Scientist: The target is a GRAM domain-containing protein from Paenibacillus azoreducens.

Target sequence: MLQESETIIFKKAANLFRGLEAVGGWVTLTDQRLIFEPHRINIQTEPLVLTYKEMIGIEKRNTLNLVPNGIKITTESGGEYKFVIWKRTAFIKYVNERIRESQQQYL

Starting minibinder: MKFSKEEIKFILNNLYHMMQTFIEELEFEKIYGDEFPHPELSGPDEEDIETFKLEKKLYKYFSKLL

This is the structural model for those sequences.
């Protein structure tokens, strides 16, 4: 799962919206990517892996249009990944910095 | 605002999972919060606490509509 030189930065409890259903699990941020691993009770839900290189944006969103606890990550392929996560302002700032750094590698 | 029973169950299920995520994060942060390179990403802030209060309020509200 992790590359030999890959460093874990942080791990947070999160929900990932798969369509209309919120799937509980863990988000791990590494120096290279975001990994979402659903809880064991959601065994039919596969892990999600998003590298910073493929991300184009991350922004706040209101979950169910009611609760200000969400984020949305968009990717180059047009994917939209909606999470519920704590301390989202700090989380967004960190991820934005990683996106910016990953894009500078190709200038 | 009028919701079907199905929509109310959907909202309640999502609220339940969001509240469970809050509880899980609190337990994780108590044990591991200082072990990571970016401790500024740890723990609830005031927004998270107020959001949890809102989630509880909404859960009670929608539960009464079933």

Colleague: All structures and binding changes here are computed rather than measured, reflecting a prediction model's assessment of each variant's interface.

Scientist: The first step puts alanine in place of the binder's Leu41. This loop residue touches target Phe10, Ala90 and Tyr94, and its backbone hydrogen-bonds to target Lys12. Is binding diminished?

Colleague: Yes, predicted binding is diminished, so the starting design remains the parent, the best so far. The variant cannot be placed reliably, but alanine is probably too small for that hydrophobic patch.

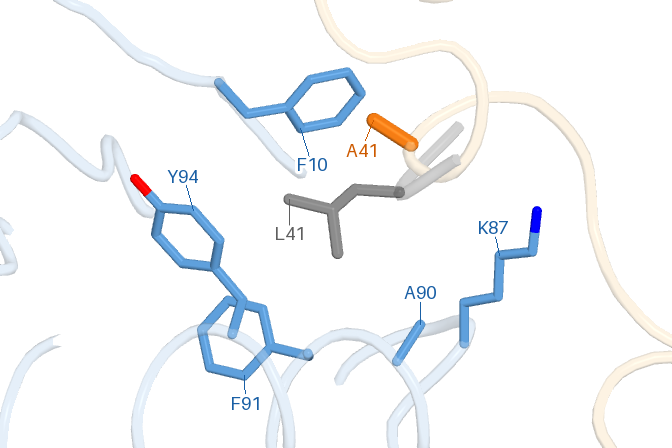
Alanine in place of Leu41, overlaid on the parent's pose near target Phe10, Ala90 and Tyr94, with the old side chain gray, the new orange and target residues blue. In every panel, a dashed line is a polar contact in that particular model; some don't hold up in repeat predictions, and the text doesn't count them.

Scientist: Binder loop residue Ser42 touches target Phe10, and its backbone bonds to target Lys87. Threonine in its place: keep or toss?

Colleague: Either. Predicted binding is about the same, and the parent stays. Threonine loses the Phe10 contact but retains the backbone bond, suggesting the side chain matters little.

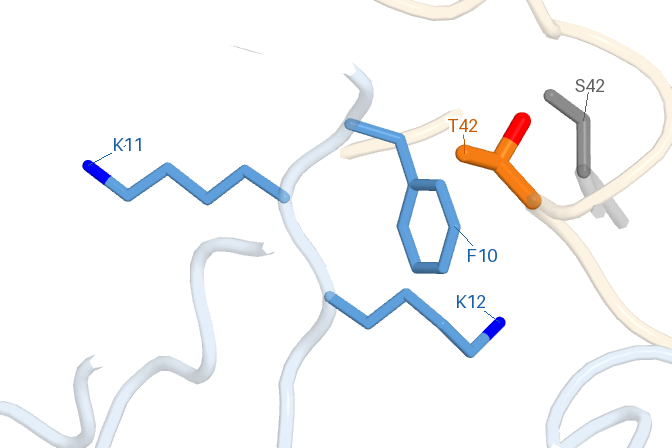
Threonine in place of Ser42, near target Phe10, Lys11 and Lys12.

Scientist: Can you tell me whether methionine in place of Leu41, against target Phe10, Ala90 and Tyr94, improves affinity?

Colleague: No, modelled affinity is steady, so leucine stays. Methionine retains those contacts and also lies against target Lys12 and Phe91. Another long hydrophobic side chain apparently serves equally well.

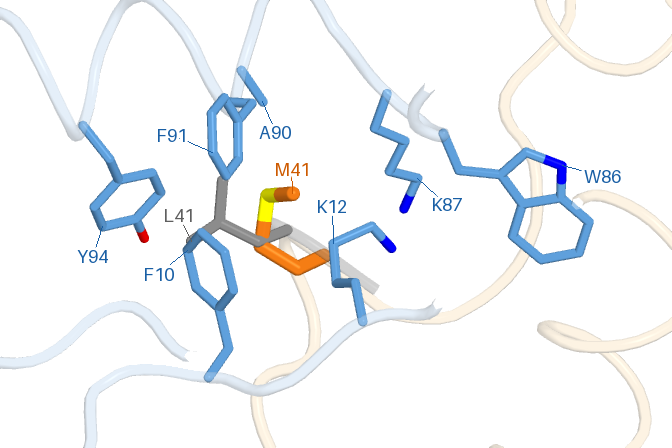
Methionine in place of Leu41, near target Phe10, Lys12, Ala90, Phe91 and Tyr94.

Scientist: Asp48, in the binder's second helix, touches target Trp86 and hydrogen-bonds to the backbone of target Lys87. Does glutamate in its place diminish binding?

Colleague: Yes, binding is predicted to weaken, and aspartate stays. No dependable pose emerges, so it is only a guess that the extra length misplaces the carboxylate.

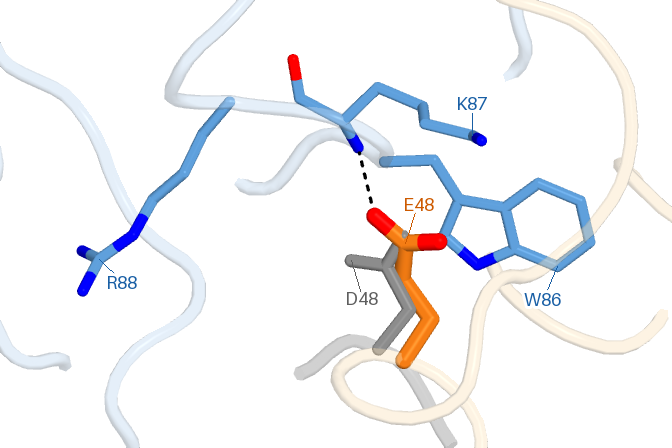
Glutamate in place of Asp48, near target Trp86, Lys87 and Arg88.

Scientist: Glu25, in the binder's first helix, forms a salt bridge with target Lys12, touches target Trp86 and bonds to the backbone of target Ala13. Asparagine in its place: keep or toss?

Colleague: Keep; predicted binding improves, and this becomes the parent. Asparagine preserves the backbone bond and rests against Ala13 and Trp86, while binder Glu29 takes over the salt bridge. A shorter, neutral polar group may fit better here.

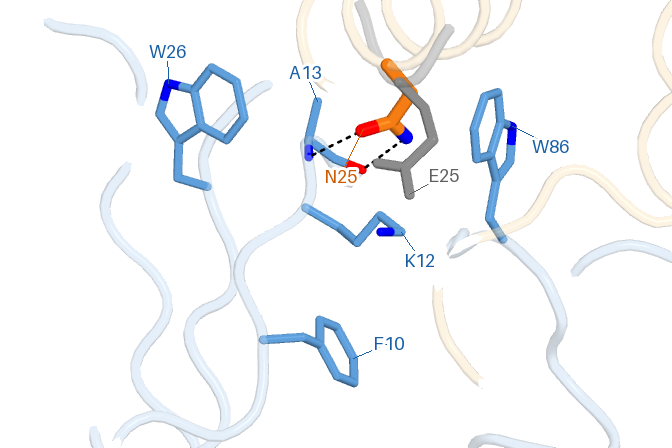
Asparagine in place of Glu25, near target Lys12, Ala13 and Trp86.

Scientist: Binder Met18, in the same helix, touches target Thr63 and Val84. Does leucine in its place improve affinity?

Colleague: Yes, computed affinity improves greatly, and Leu18 joins Asn25 in the parent. It contacts target Asn15, Ala22 and Val84. Binder Asn14 and Leu15 now meet target Leu64, and binder Asp34 pairs with target Lys12. The more compact, less flexible leucine probably seats the helix better.

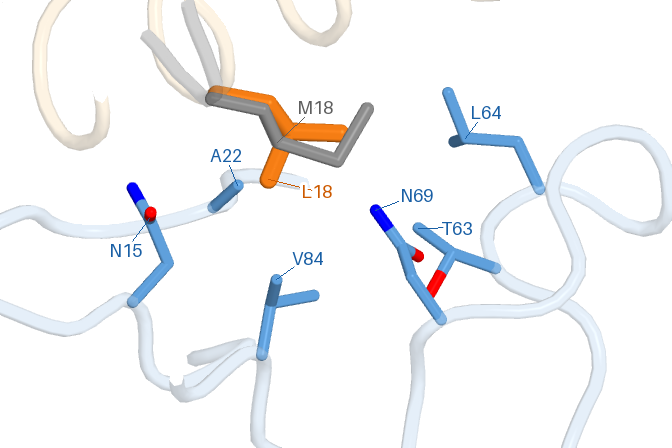
Leucine in place of Met18, near target Asn15, Ala22, Thr63 and Val84.

Scientist: Is binding diminished with isoleucine in place of Leu15, the first-helix residue now touching target Leu64?

Colleague: Yes, sharply, by the prediction, so leucine stays. Isoleucine makes no lasting target contact, and binder Phe10 and Asn14 also lose Leu64. Branching next to the backbone may disturb the fit of this stretch.

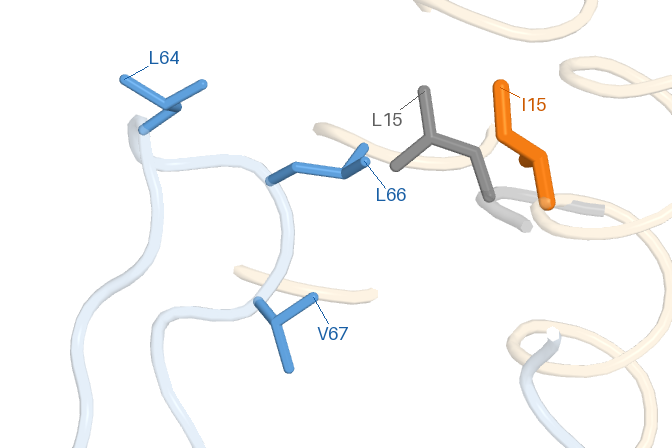
Isoleucine in place of Leu15, near target Leu64, Leu66 and Val67.

Scientist: Binder Glu55, in the second helix, touches target Val67 and hydrogen-bonds to target Asn69. Glutamine in its place: keep or toss?

Colleague: Toss; modelled binding worsens. Glutamine bonds to the backbone of target Leu66 instead, and binder Phe10, Asn14 and Leu15 lose target Leu64. Unlike a carboxylate, an amide can donate hydrogen bonds, and its new partner may shift that target loop.

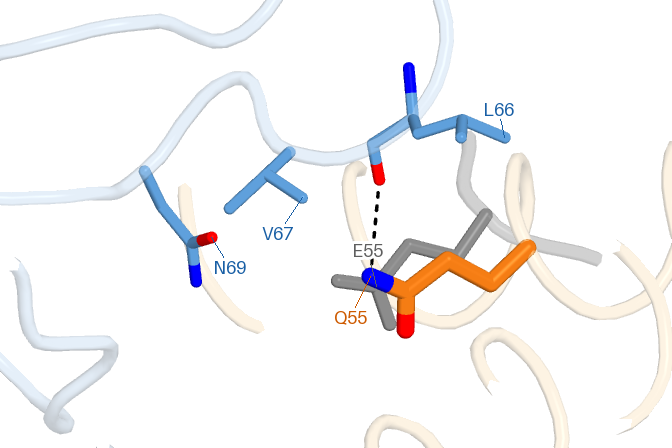
Glutamine in place of Glu55, near target Leu66, Val67 and Asn69.

Scientist: Tell me whether affinity improves with glutamine in place of Leu18, which sits against target Asn15, Ala22 and Val84.

Colleague: No, predicted affinity drops steeply, and leucine stays. Glutamine trades that packing for a hydrogen bond to target Asn69, while binder Asn14 loses its bond to the backbone of target Ala22. The site seems to favor a compact nonpolar group.

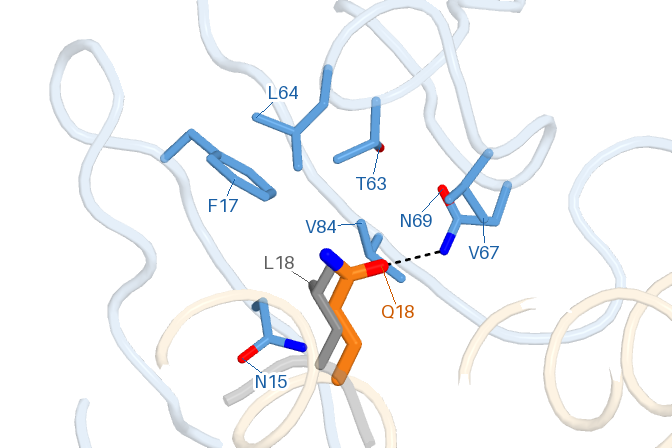
Glutamine in place of Leu18, near target Asn15, Asn69 and Val84.

Scientist: Binder loop residue His38 touches target Ile9. Is binding diminished with methionine in its place?

Colleague: Yes, in the model, so histidine stays. Methionine reaches target Tyr94 as well as Ile9, but binder Asp34 loses its salt bridge to target Lys12, which may outweigh the gain.

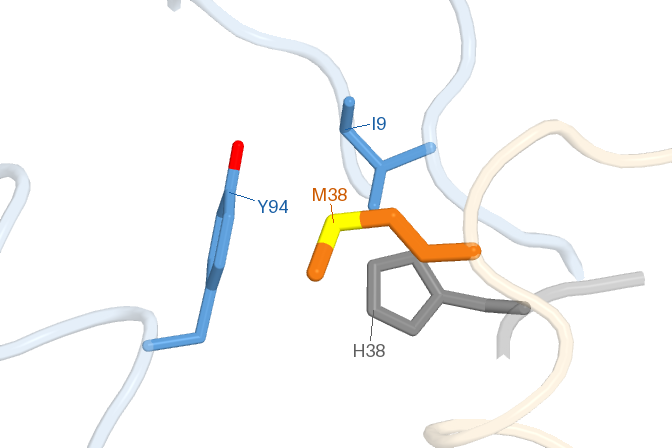
Methionine in place of His38, near target Ile9 and Tyr94.

Scientist: Arginine in place of Asp45, a binder loop residue lying against target Lys87: keep or toss?

Colleague: Toss; binding is predicted to be far worse. Arginine moves to target Trp86, which binder Pro44 lets go, and binder Glu40 loses its backbone bond to Lys87. A positive charge is probably unwelcome beside target Lys87 and Arg88.

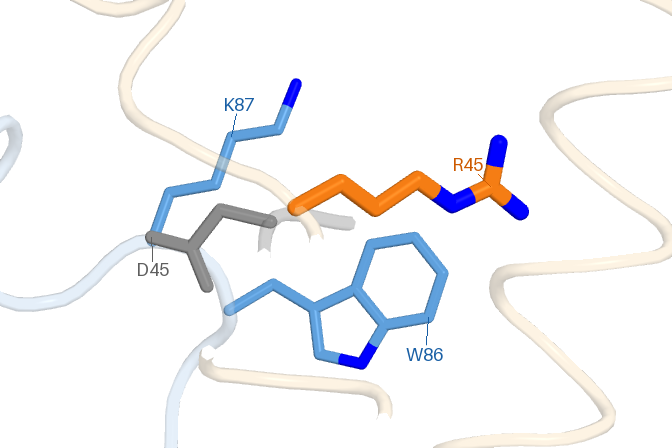
Arginine in place of Asp45, near target Trp86 and Lys87.

Scientist: Binder Leu26, in the first helix, touches target Trp86. Would phenylalanine in its place improve affinity?

Colleague: No, expected affinity falls a long way, and the mutation is dropped. Phenylalanine still touches Trp86, but binder Phe10, Asn14 and Leu15 lose target Leu64. The bulky ring may tilt the helix.

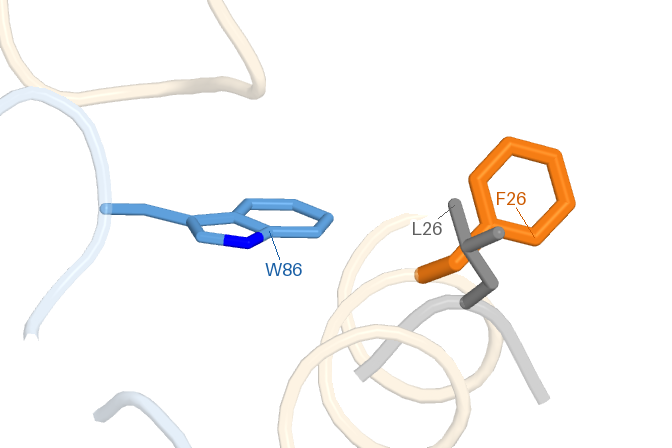
Phenylalanine in place of Leu26, near target Trp86.

Scientist: Binder loop residue Pro39 only grazes target Lys87. Does methionine in its place diminish binding?

Colleague: Yes, computed binding is diminished, so proline stays. Methionine makes similarly little contact, while binder Asp34 loses target Lys12 and binder Phe36 loses target Phe10. Proline's rigidity may hold the loop in shape.

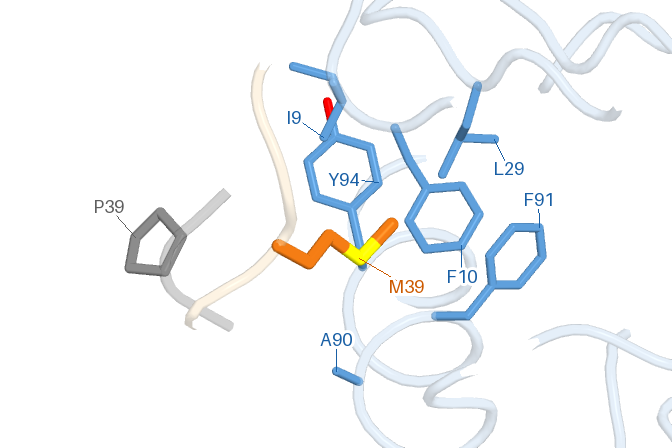
Methionine in place of Pro39, with the parent overlaid on the new pose, near target Ile9, Phe10 and Tyr94.

Scientist: Binder Thr51, in the second helix, rests on target Val67, Pro68 and Asn69. Tyrosine in its place: keep or toss?

Colleague: Toss; predicted binding worsens. Tyrosine holds those contacts and adds a bond to the Pro68 backbone, but binder Glu47 loses its salt bridge with target Arg88. Making room for the ring may pull that pair apart.

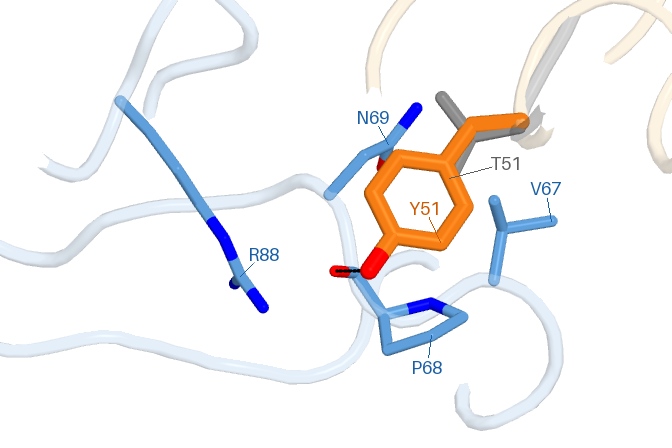
Tyrosine in place of Thr51, near target Val67, Pro68, Asn69 and Arg88.

Scientist: Binder Thr21, in the first helix, touches target Ala13, Ala14 and Asn15, hydrogen-bonding to the last. Can you say whether serine in its place improves affinity?

Colleague: No, modelled affinity drops, and threonine stays. Serine keeps the hydrogen bond but packs only against Ala13, so threonine's methyl group probably fills useful space.

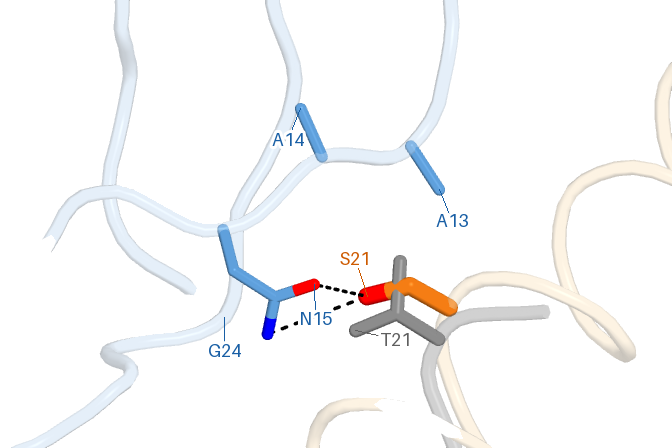
Serine in place of Thr21, near target Ala13, Ala14 and Asn15.

Scientist: Is binding diminished with valine in place of Leu41, which still covers target Phe10, Ala90 and Tyr94?

Colleague: Yes, it is predicted to weaken, so leucine stays. Valine reaches only Phe10. Together with alanine and methionine on the earlier parent, this suggests the position needs length as well as hydrophobicity.

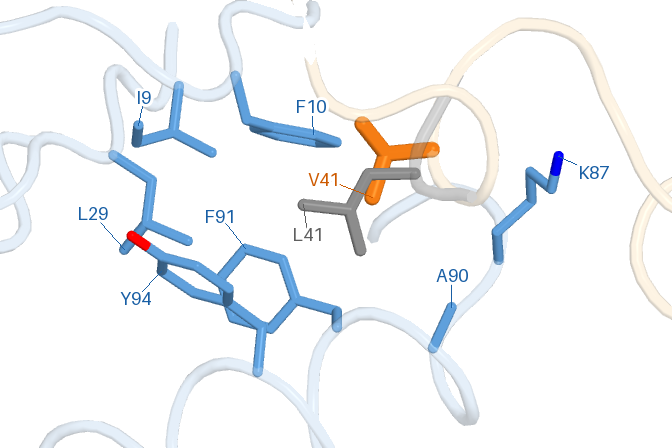
Valine in place of Leu41, near target Phe10, Ala90 and Tyr94.

Scientist: Binder Phe62, in the second helix, touches target Leu66. Tyrosine in its place: keep or toss?

Colleague: Toss; computed binding worsens. Tyrosine has no consistent target contact, perhaps because its hydroxyl is poorly suited to a nonpolar neighbor.

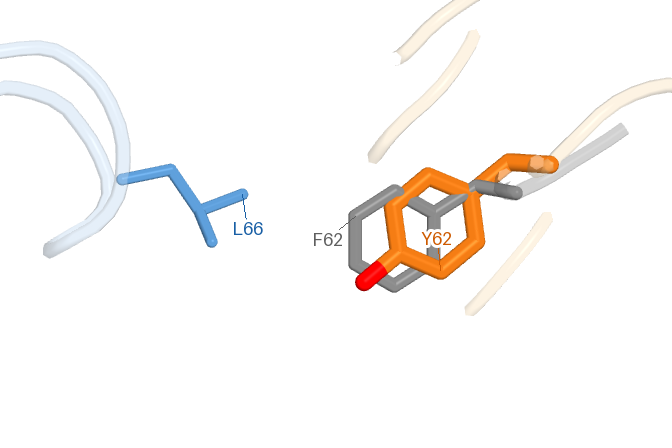
Tyrosine in place of Phe62, near target Leu66.

Scientist: Which design is best overall?

Colleague: The one with leucine in place of Met18 and asparagine in place of Glu25. It is predicted to bind far better than the start, with a confidently modelled interface.

Final sequence: MKFSKEEIKFILNNLYHLMQTFIENLEFEKIYGDEFPHPELSGPDEEDIETFKLEKKLYKYFSKLL

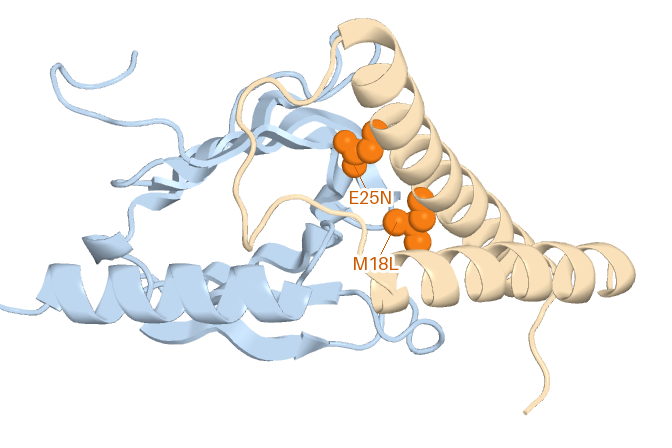
The final complex, with the target pale blue, the binder pale orange, and binder Leu18 and Asn25 as orange spheres.

Scientist: What does this target want from a binder?

Colleague: The predictions favor a closely fitting first helix. That means leucine at binder position 18 against target Asn15, Ala22 and Val84, leucine at 15 against target Leu64, and leucine at 26 against target Trp86. Threonine at 21 and asparagine at 25 combine packing with hydrogen bonds along the target strand from Ala13 to Asn15.

In the binder's loop, they favor leucine or methionine at 41 to cover target Phe10, Ala90 and Tyr94, with His38 and Pro39 retained and aspartate at 45 beside target Lys87. In the second helix, they favor binder Asp48 bonding to the target's Lys87 backbone, and binder Thr51, Glu55 and Phe62 along the target loop from Leu66 to Asn69.

The largest predicted losses come from a polar amide at binder position 18, branching near the backbone at 15, an aromatic ring at 26 and a positive charge at 45. Shortening 21 or 41 and enlarging 48 or 51 are also disfavored. An added contact is no assurance of better predicted binding, especially when others are lost elsewhere.